Biochemist: The target is an ESAT-6-like protein from Paenibacillus: MDMSTVSEIKNKASRVSEVKSDINSEASSCYGQVNDSSSWWQGDAAKAFRTGYKELHTDIKSLISKMTSLSSNLSSLSSKVQRADDEKRLAAEAAARAEAQKKASKIMQY

The starting design is a 68-residue minibinder: DSDEELKKKLRETAEKAAPFFSILGMNGSADILLKTVEKRMERKGLSLEEALEFLQEVLDDLEAKAAQ

The two are predicted to dock like this:
Amino acid sequence: MDMSTVSEIKNKASRVSEVKSDINSEASSCYGQVNDSSSWWQGDAAKAFRTGYKELHTDIKSLISKMTSLSSNLSSLSSKVQRADDEKRLAAEAAARAEAQKKASKIMQY
Amino acid sequence: DSDEELKKKLRETAEKAAPFFSILGMNGSADILLKTVEKRMERKGLSLEEALEFLQEVLDDLEAKAAQ
């Protein structure tokens, strides 16, 4: 796993959060306008429509919650990948340093 | 099949109603309207025929409001 993969995961987490924020804004505005429709649209069909939309809005809020969890999980994944890459890099650096010290000691034997 | 014909009529009715829902600020109003009808069908146990009747009542209401 390389640094471009960590960046890609972070970008996807950020993109999910942006889309979630956009959906939340549009859903809140639409819900308000549906509620306000009672001022110009009355009757049994209008009331039944508003009730049905309220149920749909509940599903939209559930989607928003799932998107929040997805963004959080992607952020956590990127951190885990970064730590794994850092551990691998540090191990390679330590191995290279030990090999150089071994070569230096060998040269100083005379 | 009668179900497929009813689904087609539901789509067509929703598309006729969609311009009136621009007042509600809903992009893709036909799809939102159909999803709203779906939620009502699930909650109330409506048949496709009952769902179409409801959607036609909504369209009739909105057309009447537009004529005022």

How does it sit on the target?

Structural biologist: Every structure and binding effect here is computed, not measured. The binder's second helix lays Ile32, Leu33, Lys35 and Thr36 along the target's Phe49, Gly52, Tyr53 and Leu56, while binder Lys39 and Arg43 form salt bridges with target Asp59 and Glu55. The binder's first helix supplies Phe21 and Leu24, and its third Phe54, Val58, Asp61 and Leu62; these gather around target Trp40, Trp41 and Phe49.

Biochemist: Call the best design at any point the parent. What does the binder substitution T36L do to affinity?

Structural biologist: It is predicted to lower it. The binder's Thr36 rests against target Phe49, Gly52 and Tyr53, and with leucine no reliable bound arrangement emerges. Glycine lets a neighbouring helix come close, so there may be little room for a longer side chain.

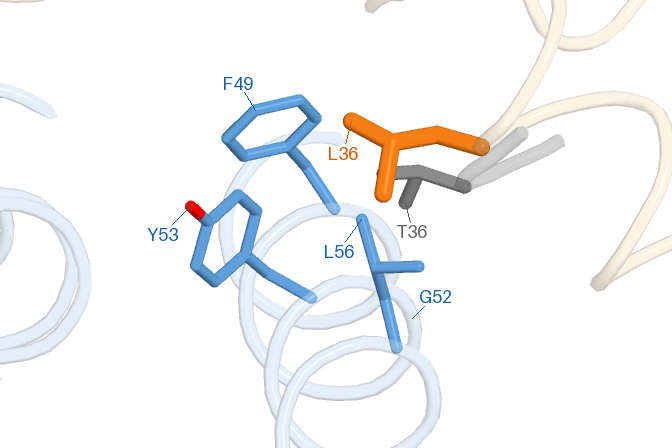
T36L beside target Phe49, Gly52, Tyr53 and Leu56, with the old side chain gray, the new one orange and target residues blue. Throughout, dashed lines are the polar contacts of just the one model drawn; the text goes by what most predictions agree on, which may be fewer bonds.

Biochemist: Should I expect T36I with F54V to boost binding?

Structural biologist: No, expect a steep decline. Isoleucine adds bulk opposite target Gly52, while valine removes the third-helix ring that covers target Ala48 and Phe49. The binder's placement becomes uncertain, and this design cannot separate the two effects.

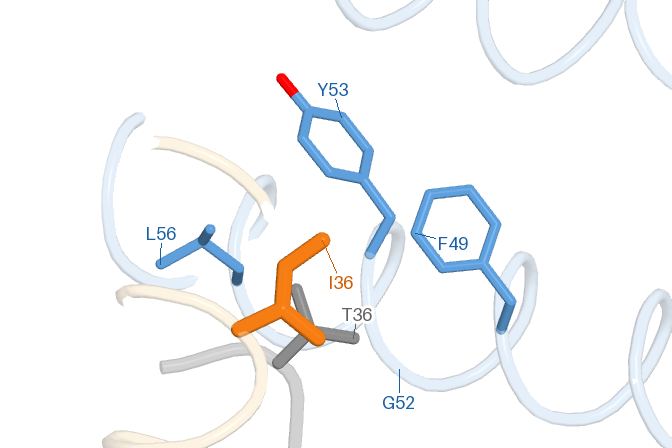
T36I near target Phe49, Gly52, Tyr53 and Leu56.

Biochemist: Is D31S harmful or helpful?

Structural biologist: Very harmful, the prediction says. Asp31, in the binder's second helix, has no consistent contact with the target, yet the serine design finds no convincing fit. The contacts don't explain this loss.

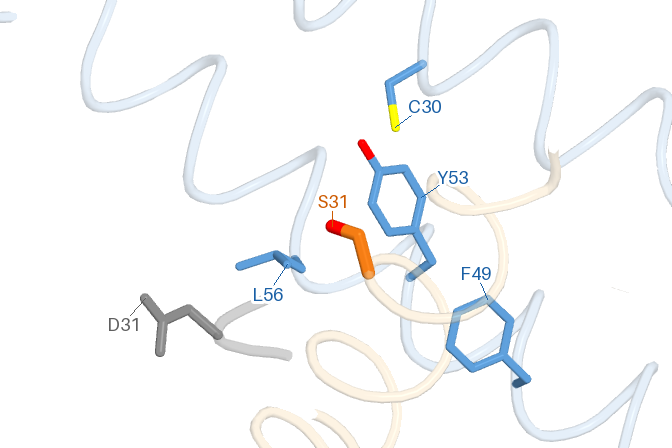
D31S overlaid on the parent's pose, with target Cys30, Phe49, Tyr53 and Leu56.

Biochemist: How does the design with R40V and K65T stack up against the parent?

Structural biologist: Far ahead in predicted binding, so it becomes the parent. On the binder's second helix, Arg40 only grazes target Ala48, whereas Val40 packs against it. On the third, Lys65 brushes target Trp40, Trp41 and Gln42, whereas Thr65 settles on that Trp40. Binder Lys39 also gains target Gly52, and binder Arg43 shifts its packing from target Glu55 to Thr51 while keeping the salt bridge. Compact side chains probably suit these nonpolar spots better than long charged ones, though neither substitution can take the credit alone.

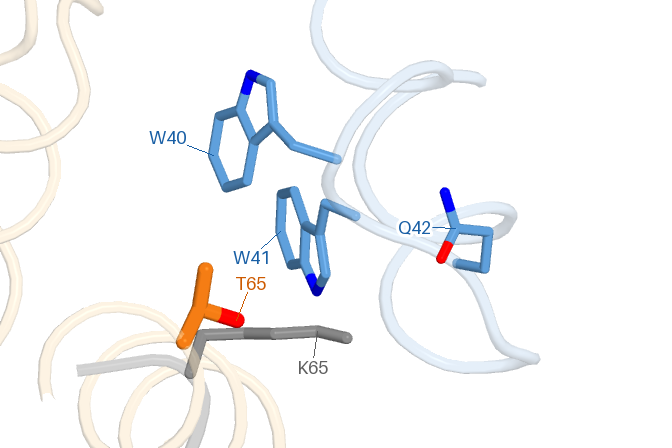
K65T beside target Trp40, Trp41 and Gln42.

Biochemist: What does M26I do to the binder's affinity?

Structural biologist: It raises the predicted affinity, and is carried forward. In the loop after the binder's first helix, Met26 touches target Val34. Isoleucine keeps that contact and adds target Gln33 and Trp40. Its branched, less flexible side chain seems to fill this corner more fully.

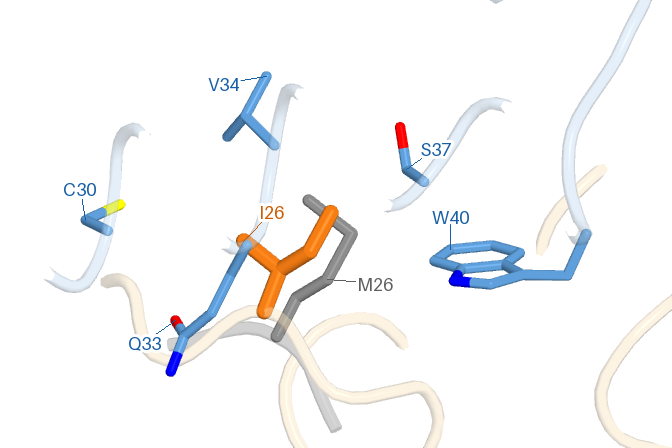
M26I among target Cys30, Gln33, Val34, Ser37 and Trp40.

Biochemist: Should I expect a boost from K35R with R43H?

Structural biologist: No, a large drop is predicted. On the parent's second helix, Lys35 lies against target Leu56, and Arg43 touches target Thr51 and pairs with Glu55. The new design has no well-defined position on the target. Histidine, shorter and mostly uncharged, would probably give up the salt bridge, but the bulkier arginine at binder position 35 may contribute too.

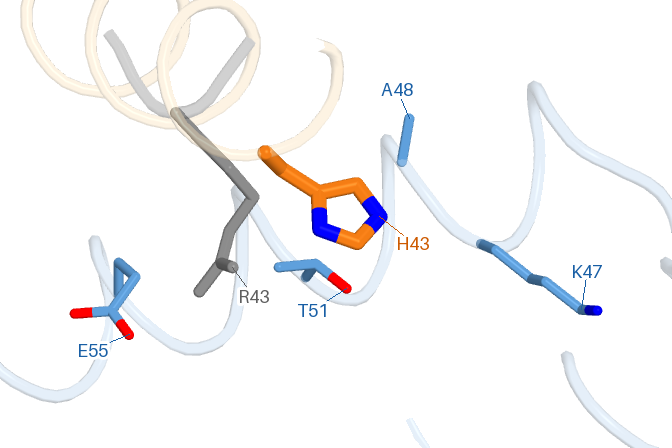
R43H near target Lys47, Ala48, Thr51 and Glu55.

Biochemist: Is L24Y with V58F harmful or helpful?

Structural biologist: Severely harmful, as modelled. Binder Leu24 and Val58 meet target Trp40 and Trp41, respectively, from the first and third helices. With both enlarged to aromatics, no dependable complex appears. Either ring might crowd the tryptophans where an aliphatic side chain already fits.

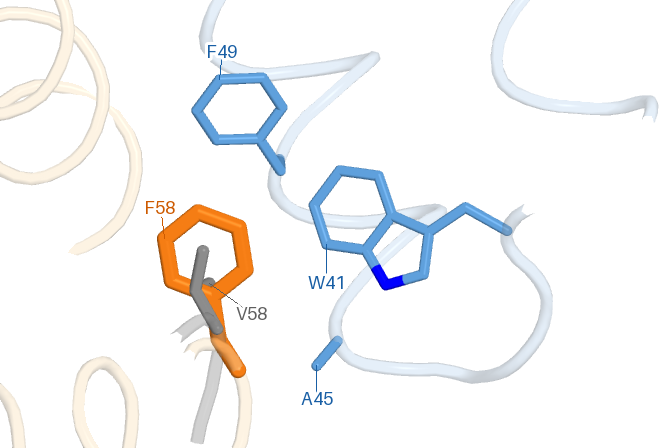
V58F near target Trp41, Ala45 and Phe49.

Biochemist: How does F54V alone compare with the parent?

Structural biologist: Far behind it in computed binding. The parent's Phe54 spans target Ala45, Ala48 and Phe49, while valine makes no lasting contact. The small alanines leave space that a ring can fill, and valine, though hydrophobic, is apparently too short to reach.

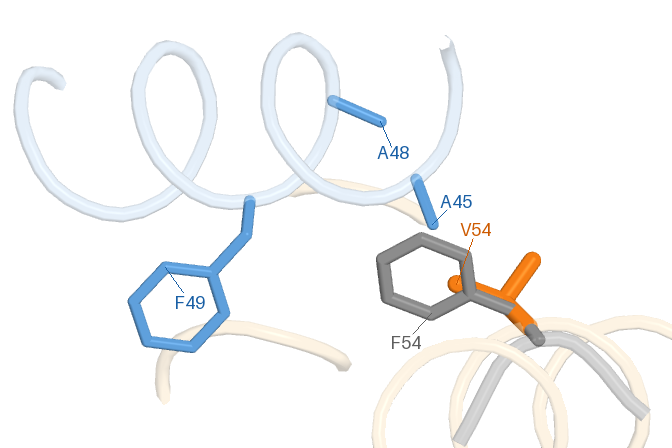
F54V opposite target Ala45, Ala48 and Phe49.

Biochemist: What does L33F do to affinity?

Structural biologist: It lowers it sharply in the prediction. Leu33, on the binder's second helix, leans on target Phe49, and the phenylalanine design cannot be placed with confidence. Aromatic rings can pair well, but binder Phe21, Thr36 and Phe54 already surround this one, so another may not fit.

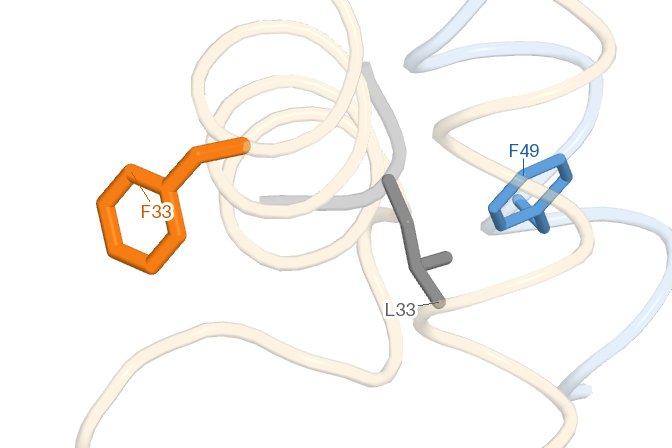
L33F overlaid on the parent's pose beside target Phe49.

Biochemist: Should I expect T36L to boost binding in the present parent?

Structural biologist: No, expect a heavy loss. Binder Thr36 still nestles against target Phe49, Gly52 and Tyr53, and leucine again leaves the docking unresolved. The gains elsewhere apparently create no extra room here.

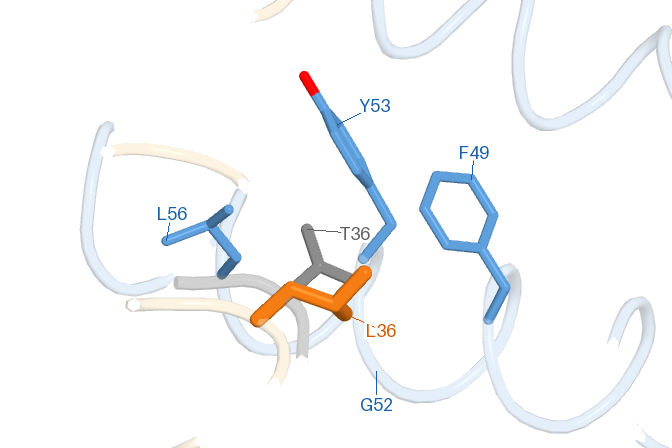
T36L against target Phe49, Gly52, Tyr53 and Leu56.

Biochemist: And is T36V harmful or helpful?

Structural biologist: Neither, apparently: predicted binding is about level, and the parent keeps threonine. Valine holds the same contacts with target Phe49, Gly52 and Tyr53, although binder Ile32 loses touch with that tyrosine. Valine has nearly threonine's shape without its hydroxyl, which suggests that size matters more here than hydrogen bonding.

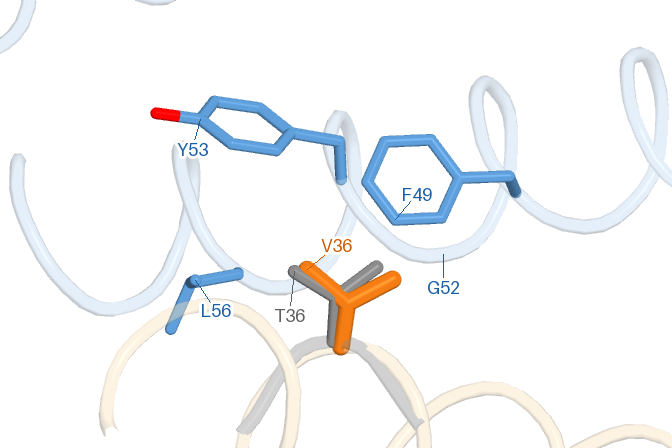
T36V beside target Phe49, Gly52, Tyr53 and Leu56.

Biochemist: How does D61Y with T65I stack up?

Structural biologist: It is predicted to fall far behind. On the binder's third helix, Asp61 both packs against and hydrogen-bonds to target Trp41, while Thr65 only skims target Trp40 in this parent. The substituted design has no trustworthy placement. Trading a compact hydrogen-bond acceptor for a bulky ring is a plausible cause, but T65I cannot be excluded.

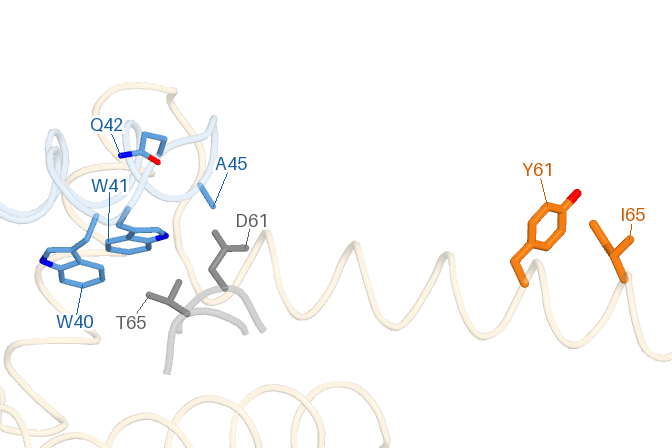
D61Y and T65I overlaid on the parent's pose, with target Trp40, Trp41, Gln42 and Ala45.

Biochemist: What do R43K and F54V together do to affinity?

Structural biologist: They greatly lower the computed affinity. Binder Lys43 preserves arginine's contact with target Thr51 and its salt bridge to Glu55, but binder Val54 again fails to hold target Ala45, Ala48 and Phe49. Since F54V alone is very costly, it could account for the loss. Whether lysine alone is tolerated remains open.

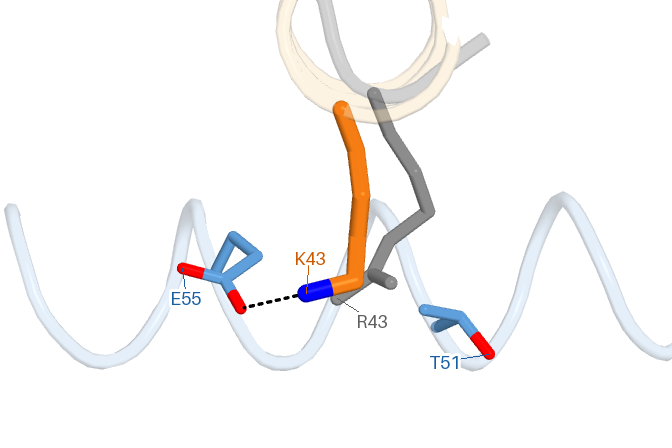
R43K beside target Thr51 and Glu55.

Biochemist: Should I expect T36K to strengthen binding?

Structural biologist: No, expect it to weaken drastically. Threonine's close fit against target Phe49, Gly52 and Tyr53 gives way to an ill-defined complex. Lysine probably brings the same length problem as leucine, plus a charge that is costly to bury.

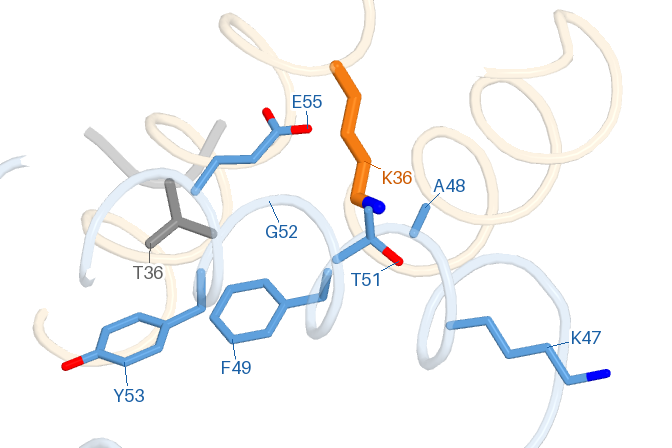
T36K overlaid on the parent's pose, with target residues including Phe49, Gly52, Tyr53 and Glu55.

Biochemist: Is V40A harmful or helpful?

Structural biologist: Harmful, and by a wide predicted margin. Binder Val40 covers target Ala48, and with alanine the binding arrangement is no longer clear. A lone methyl group likely leaves a gap. Since arginine hardly engages this spot either, it seems to suit a nonpolar side chain of moderate size.

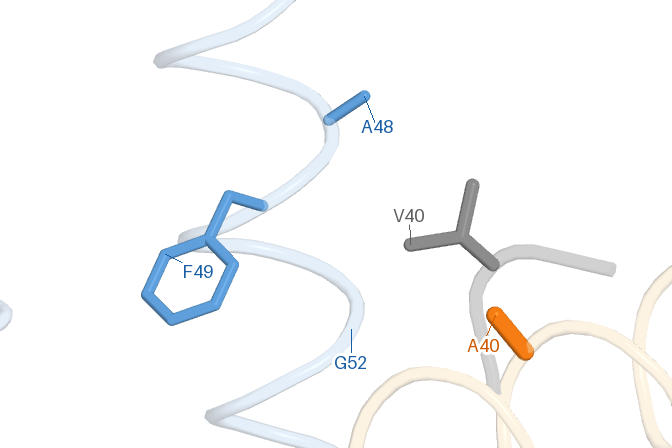
V40A near target Ala48, Phe49 and Gly52.

Biochemist: How does the G28I design stack up against the parent?

Structural biologist: Ahead of it in modelled binding, and it becomes the parent. Gly28, in the binder's loop, has no side chain and no persistent target contact. Isoleucine reaches target Cys30 and Tyr53, plausibly extending the hydrophobic interface over surface that glycine leaves uncovered.

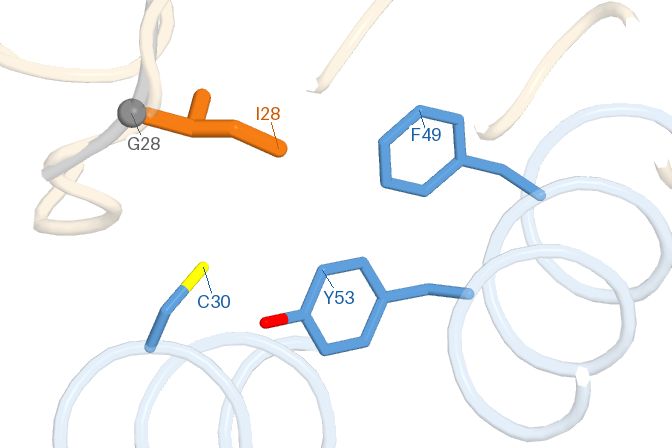
G28I beside target Cys30, Phe49 and Tyr53.

Biochemist: What does F21I with L33I do to affinity?

Structural biologist: Nothing meaningful; predicted affinity holds steady, and neither is kept. Binder Ile21 meets target Trp41 and Phe49 as phenylalanine does, and binder Ile33 retains leucine's contact with that Phe49. The binder's loop contacts adjust: Ile26 adds target Ser37 and Trp41, while Ile28 trades target Tyr53 for Phe49. This hydrophobic cluster seems able to repack around side chains of equal or smaller size.

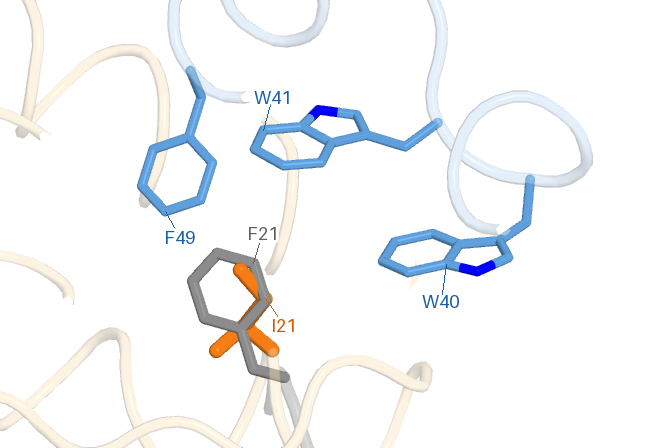
F21I near target Trp40, Trp41 and Phe49.

Biochemist: Should I expect F54D with L62G to boost binding?

Structural biologist: No, a major decline is predicted. On the binder's third helix, Phe54 covers target Ala45, Ala48 and Phe49, and Leu62 rests on target Trp40. Without them, no credible bound position emerges. Aspartate offers a charge to a nonpolar patch, while glycine removes a side chain and can loosen a helix, so both may contribute.

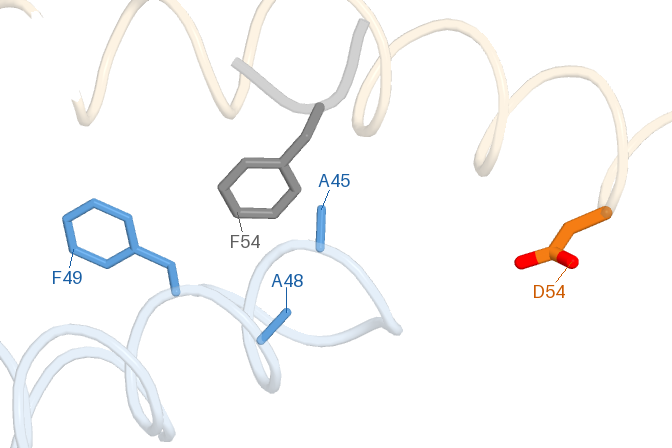
F54D overlaid on the parent's pose, with target Ala45, Ala48 and Phe49.

Biochemist: Which design comes out best overall?

Structural biologist: The one carrying M26I, G28I, R40V and K65T. It is predicted to bind far better than the start, with a confidently modelled interface. Its sequence is: DSDEELKKKLRETAEKAAPFFSILGINISADILLKTVEKVMERKGLSLEEALEFLQEVLDDLEATAAQ

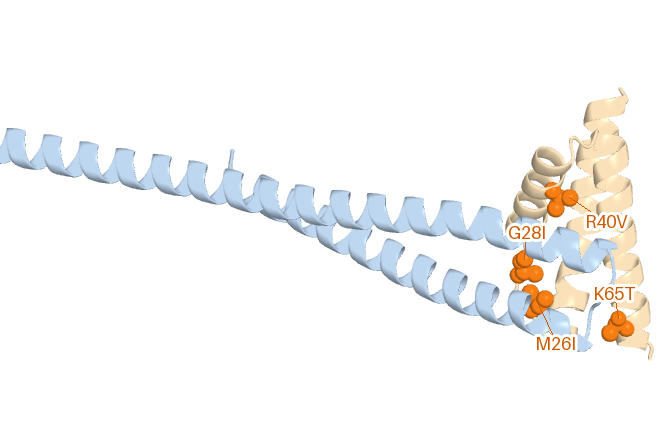
The final complex, with the target pale blue, the binder pale orange and side chains that differ from the start as orange spheres.

Biochemist: So what does this target want from a binder?

Structural biologist: The predictions favor closely fitted hydrophobic cover over the target's Trp40, Trp41, Phe49 and Tyr53. On the binder, that means a large ring at position 54, small branched threonine or valine at 36, valine at 40, and isoleucines at loop positions 26 and 28. Binder Phe21 and Leu33 can change together to isoleucine, while Leu24, Val58 and Leu62 give aliphatic cover to the tryptophans.

Around that core, the favored design keeps binder Asp61 hydrogen-bonded to target Trp41, and binder Lys39 and Arg43 paired with target Asp59 and Glu55, though no design isolates their value. The predictions argue against lengthening binder residue 36, shrinking Val40 or Phe54, or putting phenylalanine at 33 or aromatics at both 24 and 58. They also favor keeping binder Asp31 over serine, so a residue with no steady target contact is not necessarily free to change.